# Fitting a nanobody to a Corynebacterium VOC family protein

A glutamate sits on a helix of the target, a charged side chain in a neighbourhood rich in alanines and aromatic rings. The target is a VOC family protein from Corynebacterium, possibly just one domain of it, and the binder is a 125-residue nanobody.

Target sequence: MPPTTRLNRGDLGFTANVDSPEEGEALYAQLAQDGGTAVMPFALAPWGDYFGVVEDKFGFRWNVTKQG

Starting nanobody: QVQLQESGGGLVQAGGSLRLSCAASGRTQIILIMGWFRQAPGKEREFVAAIRRLLGTTKYVDSVKGRFTISRDNSKNTVYLEMNSLKPEDTAVYYCGAQIPGYGSGYGEEDFAYWGQGTQVTVSS

Here is the predicted structure of the unmutated complex.
Amino acid sequence: MPPTTRLNRGDLGFTANVDSPEEGEALYAQLAQDGGTAVMPFALAPWGDYFGVVEDKFGFRWNVTKQG
Amino acid sequence: QVQLQESGGGLVQAGGSLRLSCAASGRTQIILIMGWFRQAPGKEREFVAAIRRLLGTTKYVDSVKGRFTISRDNSKNTVYLEMNSLKPEDTAVYYCGAQIPGYGSGYGEEDFAYWGQGTQVTVSS
Repeated sequence: MPPTTRLNRGDLGFTANVDSPEEGEALYAQLAQDGGTAVMPFALAPWGDYFGVVEDKFGFRWNVTKQG
Repeated sequence: QVQLQESGGGLVQAGGSLRLSCAASGRTQIILIMGWFRQAPGKEREFVAAIRRLLGTTKYVDSVKGRFTISRDNSKNTVYLEMNSLKPEDTAVYYCGAQIPGYGSGYGEEDFAYWGQGTQVTVSS
């Protein structure tokens, strides 16, 4: 990833917007599989979106979201 | 780096019930789907039921709908297959399988990367 992104603060990270819950689930698990770490399980959130947080192998946090 | 352990098989009379368990260990965070397959002697392993680990949605082969229920307990990394109204044709070795990203996208044997050793279910008439 470009060096202009920081992951050591809660307001910094990547967001991946997916078109379906299954796509979000797959991306989330792929990042975890590729040496990443699950931070927040990908699931239906109280506000209606599917949402999860996974840290990739480089230490960057990804918000994986499917808007409802 | 995922290990699967089945349990709960046995001998039961037709019309009876059994509950199978599959405990996952290791890097369980990479599992998309946990599923049950079965294999009778001389036959290929066939899909029975599956549950998506994160989303919780389920799928069943038609021949078990209404009789079998798959469920999960993510705090124990375990899935269950509740088998009711068992018939002699349900007799098989039941295998737990795990699907991971990039390995496959369907519900065939070739789509699952990790397997348990199997547990025998025998339904007598």

Numbering runs sequentially along each chain, with no antibody numbering scheme, and that glutamate is target E25. All structures and outcomes here are predicted by a model, and none is measured in an experiment. Each candidate is made from the best design so far, called the template, and compared with it. Mutations are always in the nanobody, whose binding loops are CDR1, CDR2 and CDR3.

## 1. L54→M

Problem: The starting design has no reliable placement on the target. What does L54→M in CDR2 do?

Solution: The modelled interface improves greatly, and this candidate becomes the template. M54 rests against target E25, Y28 and F42. Methionine is unbranched and more flexible than leucine, and its sulfur pairs well with aromatic rings, which may explain the fit.

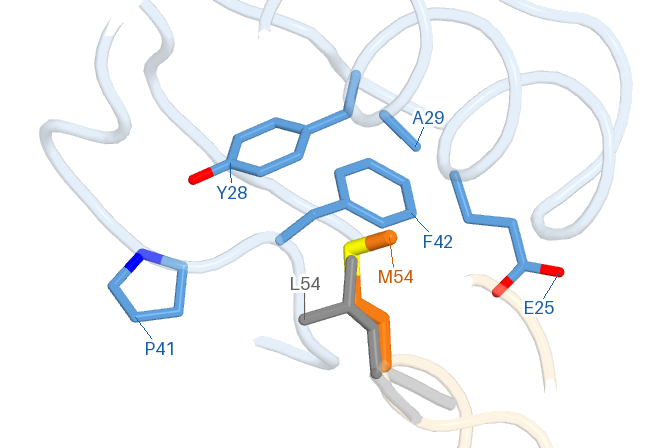
L54→M is shown with the old side chain in gray, the new one in orange, and target E25, Y28, A29, P41 and F42 in blue. Throughout, dashed lines are the polar contacts of just the one model drawn; the text goes by what most predictions agree on, which may be fewer bonds.

## 2. R27→I

Problem: What follows when R27→I trades a charged CDR1 side chain for a hydrophobic one?

Solution: The prediction is about level, so the template keeps R27. Arginine hydrogen-bonds to the backbone of target A32 and Q33, whereas isoleucine makes no lasting contact. Those bonds apparently add little, perhaps because water competes for them.

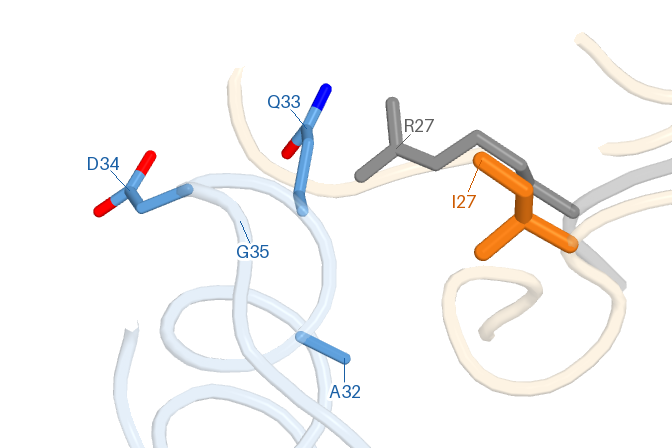
R27→I appears beside target A32, Q33, D34 and G35.

## 3. I33→A

Problem: How does shrinking a CDR1 side chain with I33→A affect the design?

Solution: The candidate underperforms badly in silico and is dropped. Neither side chain keeps in touch with the target, so contacts do not explain the loss. Isoleucine may support the shape of the nanobody's own loops.

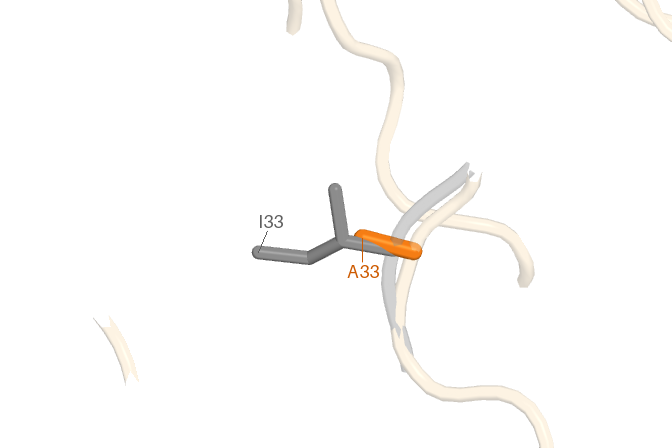
I33→A is shown with no target residue close enough to draw.

## 4. L55→F

Problem: What does an aromatic ring do in CDR2, introduced by L55→F?

Solution: It comes out far behind in the prediction, and L55 stays. Leucine nestles among target P21, E22, E25, F42 and Y50, but with phenylalanine the nanobody cannot be placed reliably. The larger, rigid ring probably does not fit this space.

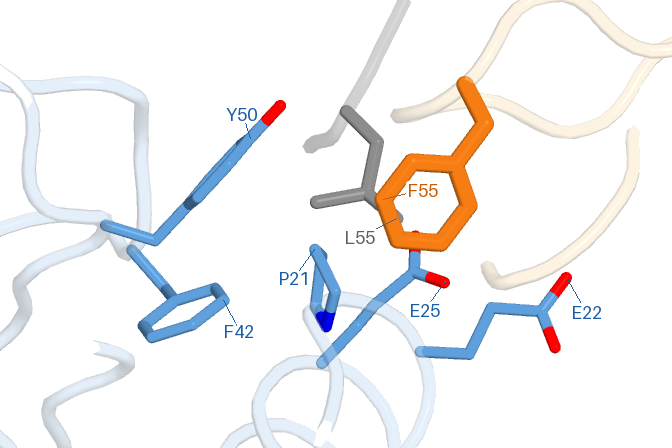
L55→F is drawn with target P21, E22, E25, F42 and Y50.

## 5. Q29→S and M54→L

Problem: How does Q29→S in CDR1 fare together with M54→L in CDR2?

Solution: The modelled interface deteriorates sharply, and neither mutation is kept. Binder Q29 grazes target A29, A32 and A38, while serine brushes only the first two. L54 still meets target Y28 and E25 but misses F42.

Elsewhere, binder L32 gains contact with target A26, but R27 loses its hydrogen bond to target A32, I30 leaves that same alanine, and P101 no longer rests on target Q33. The return to leucine is a plausible cause, though this pair cannot separate the two effects.

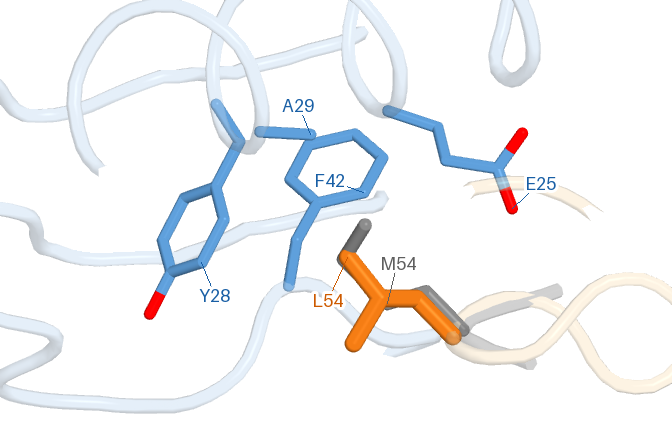
M54→L is shown near target E25, Y28, A29 and F42.

## 6. Q29→D

Problem: What happens when Q29→D places a short acidic side chain in CDR1?

Solution: This candidate underperforms in silico, leaving the template unchanged. Aspartate settles against target A38 but gives up glutamine's light touches on target A29 and A32, and binder R52 loses its packing against target E25. The shorter side chain may reach A38 only by shifting the nanobody.

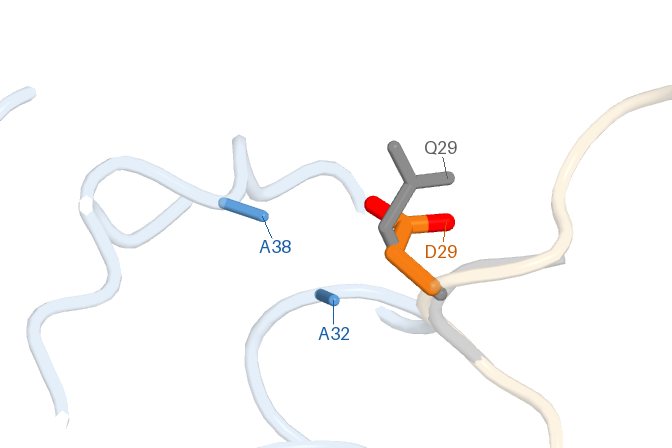
Q29→D appears next to target A32 and A38.

## 7. M54→L and L55→V

Problem: How does CDR2 respond to two conservative mutations, M54→L and L55→V?

Solution: The pair falls far behind in the prediction and is discarded. In the template, these neighbours together cover target P21, E22, E25, Y28, F42 and Y50, but the candidate has no dependable binding position. Both replacements are hydrophobic, which suggests that reach and shape matter too.

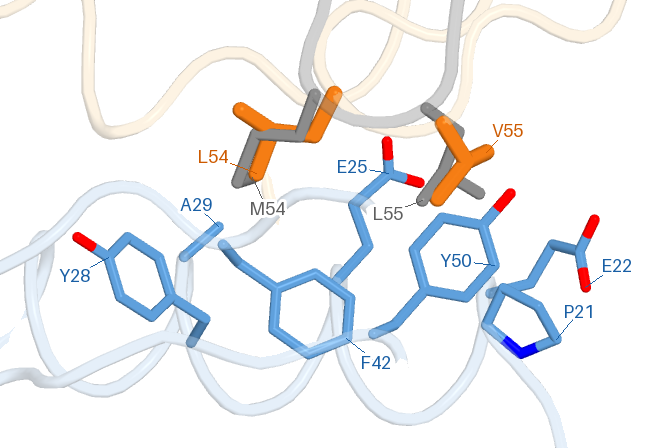
M54→L and L55→V are drawn among target P21, E22, E25, Y28, F42 and Y50.

## 8. Q29→E

Problem: What does Q29→E do, adding a negative charge to CDR1 at the same side-chain length?

Solution: It outperforms the template in silico and takes its place. E29 lies against target A38, replacing glutamine's faint contacts, and binder R27 gains a hydrogen bond to the backbone of target G36. Aspartate has the same charge and also reaches A38, so glutamate's extra length probably makes the difference.

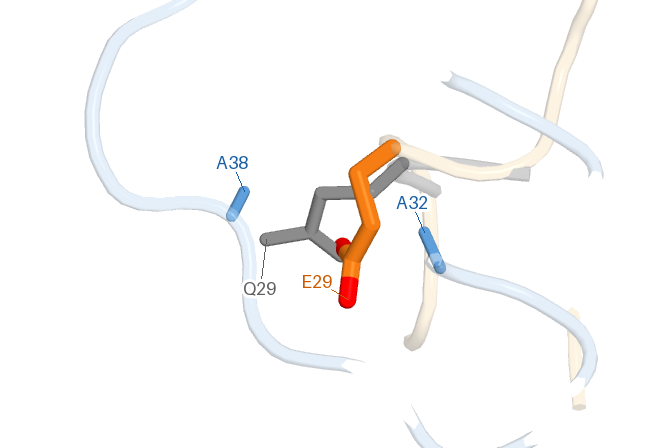
Q29→E is shown alongside target A32 and A38.

## 9. L32→P and R52→Y

Problem: What comes of combining L32→P in CDR1 with R52→Y in CDR2?

Solution: The modelled interface deteriorates severely, and the template stands. Binder L32 normally leans on target E25 and A29, while R52 lies along E25 and forms a salt bridge with it. The candidate finds no convincing placement. Tyrosine lacks the positive charge and proline restricts the backbone, so either or both could be responsible.

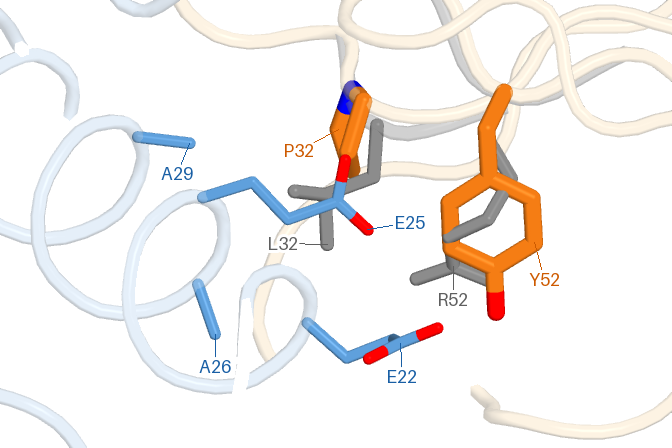
L32→P and R52→Y are laid onto the template's pose, near target E22, E25, A26 and A29.

## 10. P101→T

Problem: How does CDR3 take the replacement of a proline, P101→T?

Solution: Threonine comes out behind in the prediction, so P101 remains. Both residues touch target A29, Q30 and Q33, and both hydrogen-bond to Q33 through their own backbone. The contacts offer no explanation, but proline's ring may hold the loop in a useful shape.

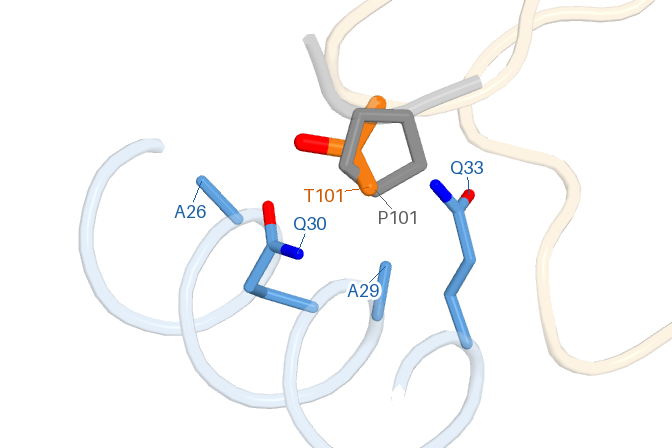
P101→T appears with target A26, A29, Q30 and Q33.

## 11. L55→I and S105→R

Problem: What is the effect of L55→I in CDR2 along with S105→R in CDR3?

Solution: The modelled interface improves, and both mutations enter the template. I55 keeps leucine's contacts with target P21, E22, E25 and Y50 but lets go of F42, while binder R52 gains contact with target E22. Neither serine nor arginine at 105 engages the target steadily. The gain could reflect altered CDR2 packing or longer-range attraction to an acidic target, and neither mutation can be credited alone.

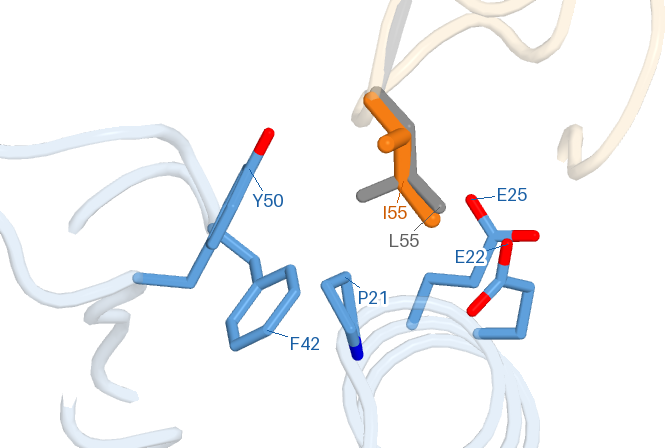
L55→I is drawn beside target P21, E22, E25, F42 and Y50.

## 12. I55→N

Problem: What happens when I55→N puts a polar side chain of similar size in CDR2?

Solution: The candidate underperforms by a wide margin in silico and is set aside. Isoleucine fits against target P21, E22, E25 and Y50, whereas asparagine leaves the complex without a trustworthy arrangement. An amide is probably a poor partner for the proline and tyrosine rings and the glutamates' carbon stems.

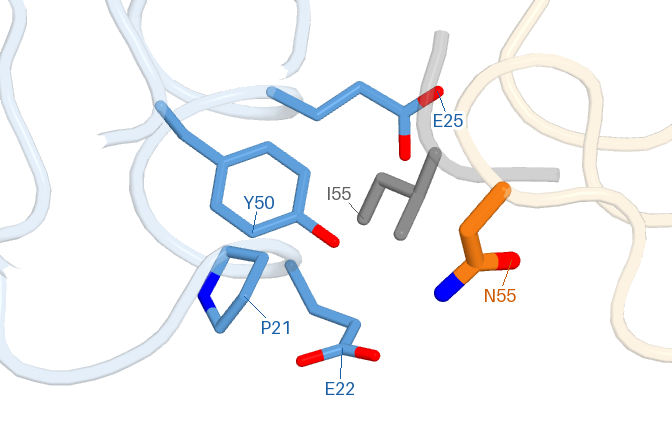
I55→N is shown with target P21, E22, E25 and Y50.

## 13. M54→Q

Problem: Glutamine is about as long as methionine, so how does M54→Q in CDR2 compare?

Solution: It lands far behind in the prediction, and M54 is retained. Methionine's fit against target E25, Y28 and F42 gives way to an uncertain placement of the whole nanobody. Taken with the leucine results, this suggests that the position needs both flexible reach and nonpolar character.

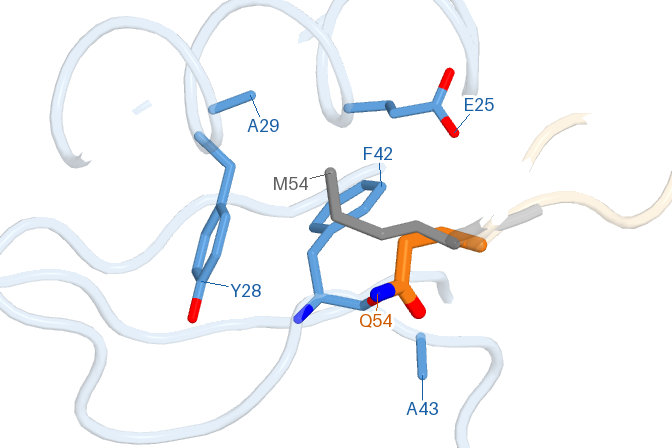
M54→Q appears among target E25, Y28, A29, F42 and A43.

## 14. L32→N

Problem: What does L32→N do, keeping a similar outline in CDR1 but making it polar?

Solution: The modelled interface deteriorates greatly, so L32 stays. Asparagine keeps leucine's contact with target E25 but loses A29. Binder E29 gains contact with target A32, and M54 gains contact with target A29 and a backbone hydrogen bond to E25. However, binder P101 loses both its packing and its hydrogen bond with target Q33. Removing a hydrophobic contact seems to shift the interface at CDR3's expense.

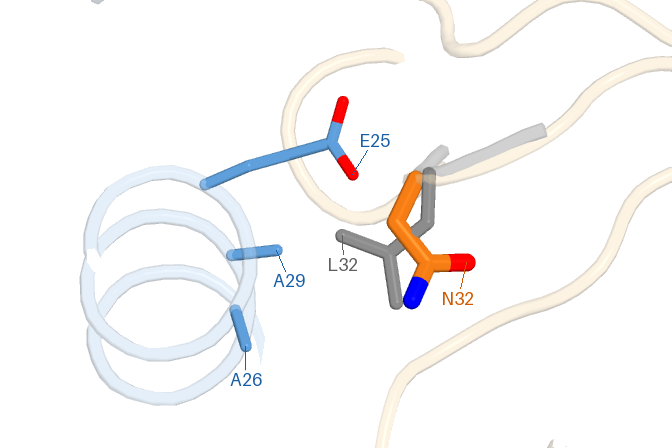
L32→N is drawn near target E25, A26 and A29.

## 15. L32→Y

Problem: How does a larger side chain fare at the same position, with L32→Y?

Solution: Tyrosine underperforms heavily in silico and is not kept. It touches target E25 and A29 just as leucine does, and binder M54 even gains contact with target A29. The contacts do not account for the loss, though the bulky ring may sit awkwardly against the helix.

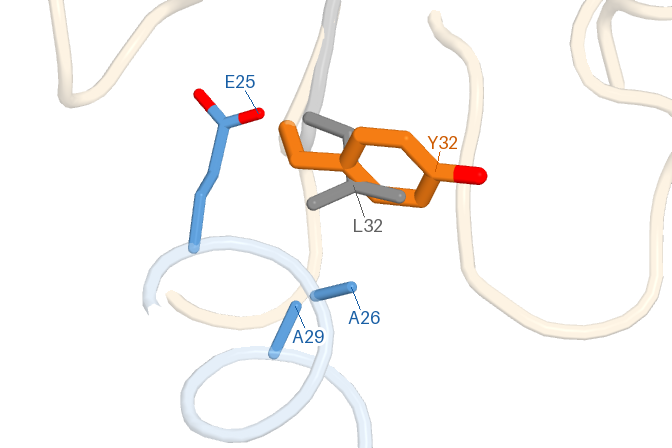
L32→Y is shown beside target E25, A26 and A29.

## 16. P101→Y

Problem: What follows when P101→Y brings an aromatic side chain to this CDR3 position?

Solution: The candidate comes out far behind in the prediction, and the template is unchanged. Proline sits against target A29, Q30 and Q33, with a backbone hydrogen bond to Q33, but tyrosine yields no reliable complex. Like threonine, it frees the backbone, and its extra bulk may explain the larger loss.

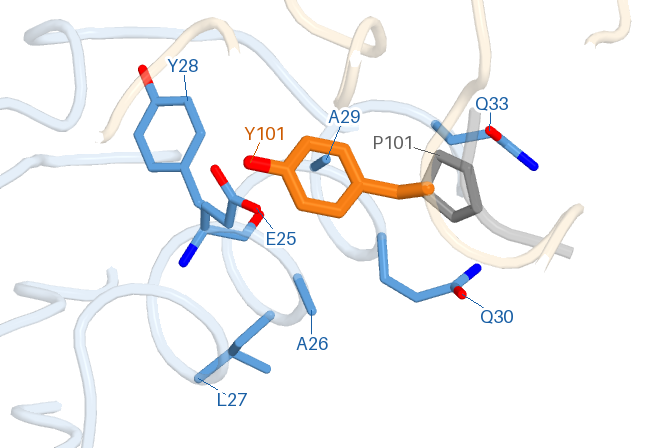
P101→Y is laid onto the template's pose, with target residues including A26, A29, Q30 and Q33.

## 17. M54→L and I55→V

Problem: With E29 and R105 now in the nanobody, what do M54→L and I55→V do in CDR2?

Solution: The modelled interface deteriorates steeply, and both are rejected. Template M54 meets target E25, Y28 and F42, and I55 meets target P21, E22, E25 and Y50, but the candidate cannot be positioned with confidence. The intervening mutations do not rescue this pairing. Valine is only tried alongside L54, so its own effect remains unknown.

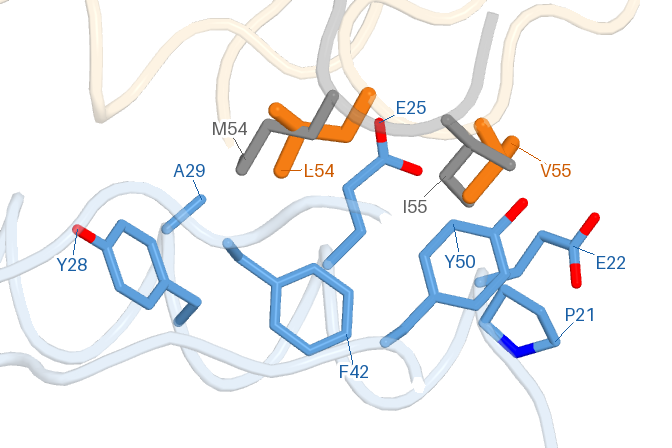
M54→L and I55→V appear with target P21, E22, E25, Y28, F42 and Y50.

## What the predictions favor

The best design overall is candidate 11, which carries Q29→E, L54→M, L55→I and S105→R. It comes out far ahead of the start in the prediction, and its interface is modelled with confidence.

Final nanobody: QVQLQESGGGLVQAGGSLRLSCAASGRTEIILIMGWFRQAPGKEREFVAAIRRMIGTTKYVDSVKGRFTISRDNSKNTVYLEMNSLKPEDTAVYYCGAQIPGYGRGYGEEDFAYWGQGTQVTVSS

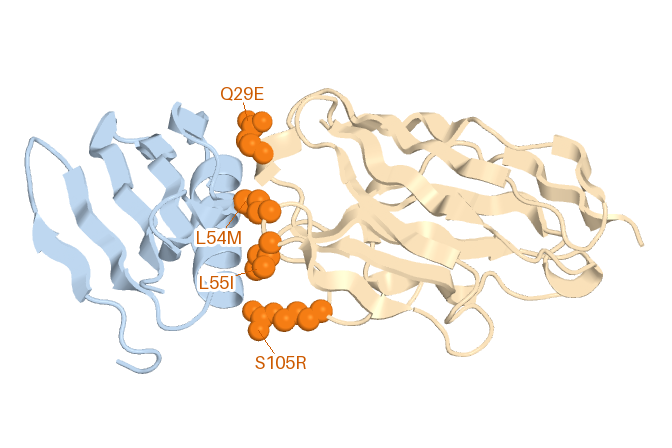
The whole final complex shows the target in pale blue and the binder in pale orange, with side chains that differ from the start as orange spheres.

The predictions favor a binder that surrounds target E25 with closely fitted hydrophobic side chains and answers its charge. In CDR2, flexible M54 reaches target Y28 and F42, isoleucine or leucine at 55 meets target P21 and Y50, and R52 supplies the salt bridge, although it is never tested alone.

In CDR1, they favor leucine at 32 against target E25 and A29, glutamate at 29 against target A38, and isoleucine at 33 despite its lack of steady contact. Binder I30 covers target A32 and Q33, while R27 bonds to the target backbone but appears replaceable. In CDR3, proline is preferred at 101, facing target A29, Q30 and Q33.

The changes to avoid, according to these predictions, are polar amides at binder positions 32, 54 and 55, aromatic rings at 32, 55 and 101, leucine at 54, aspartate at 29 and alanine at 33. This surface seems to reward side chains of matching size and shape more than it rewards added contacts.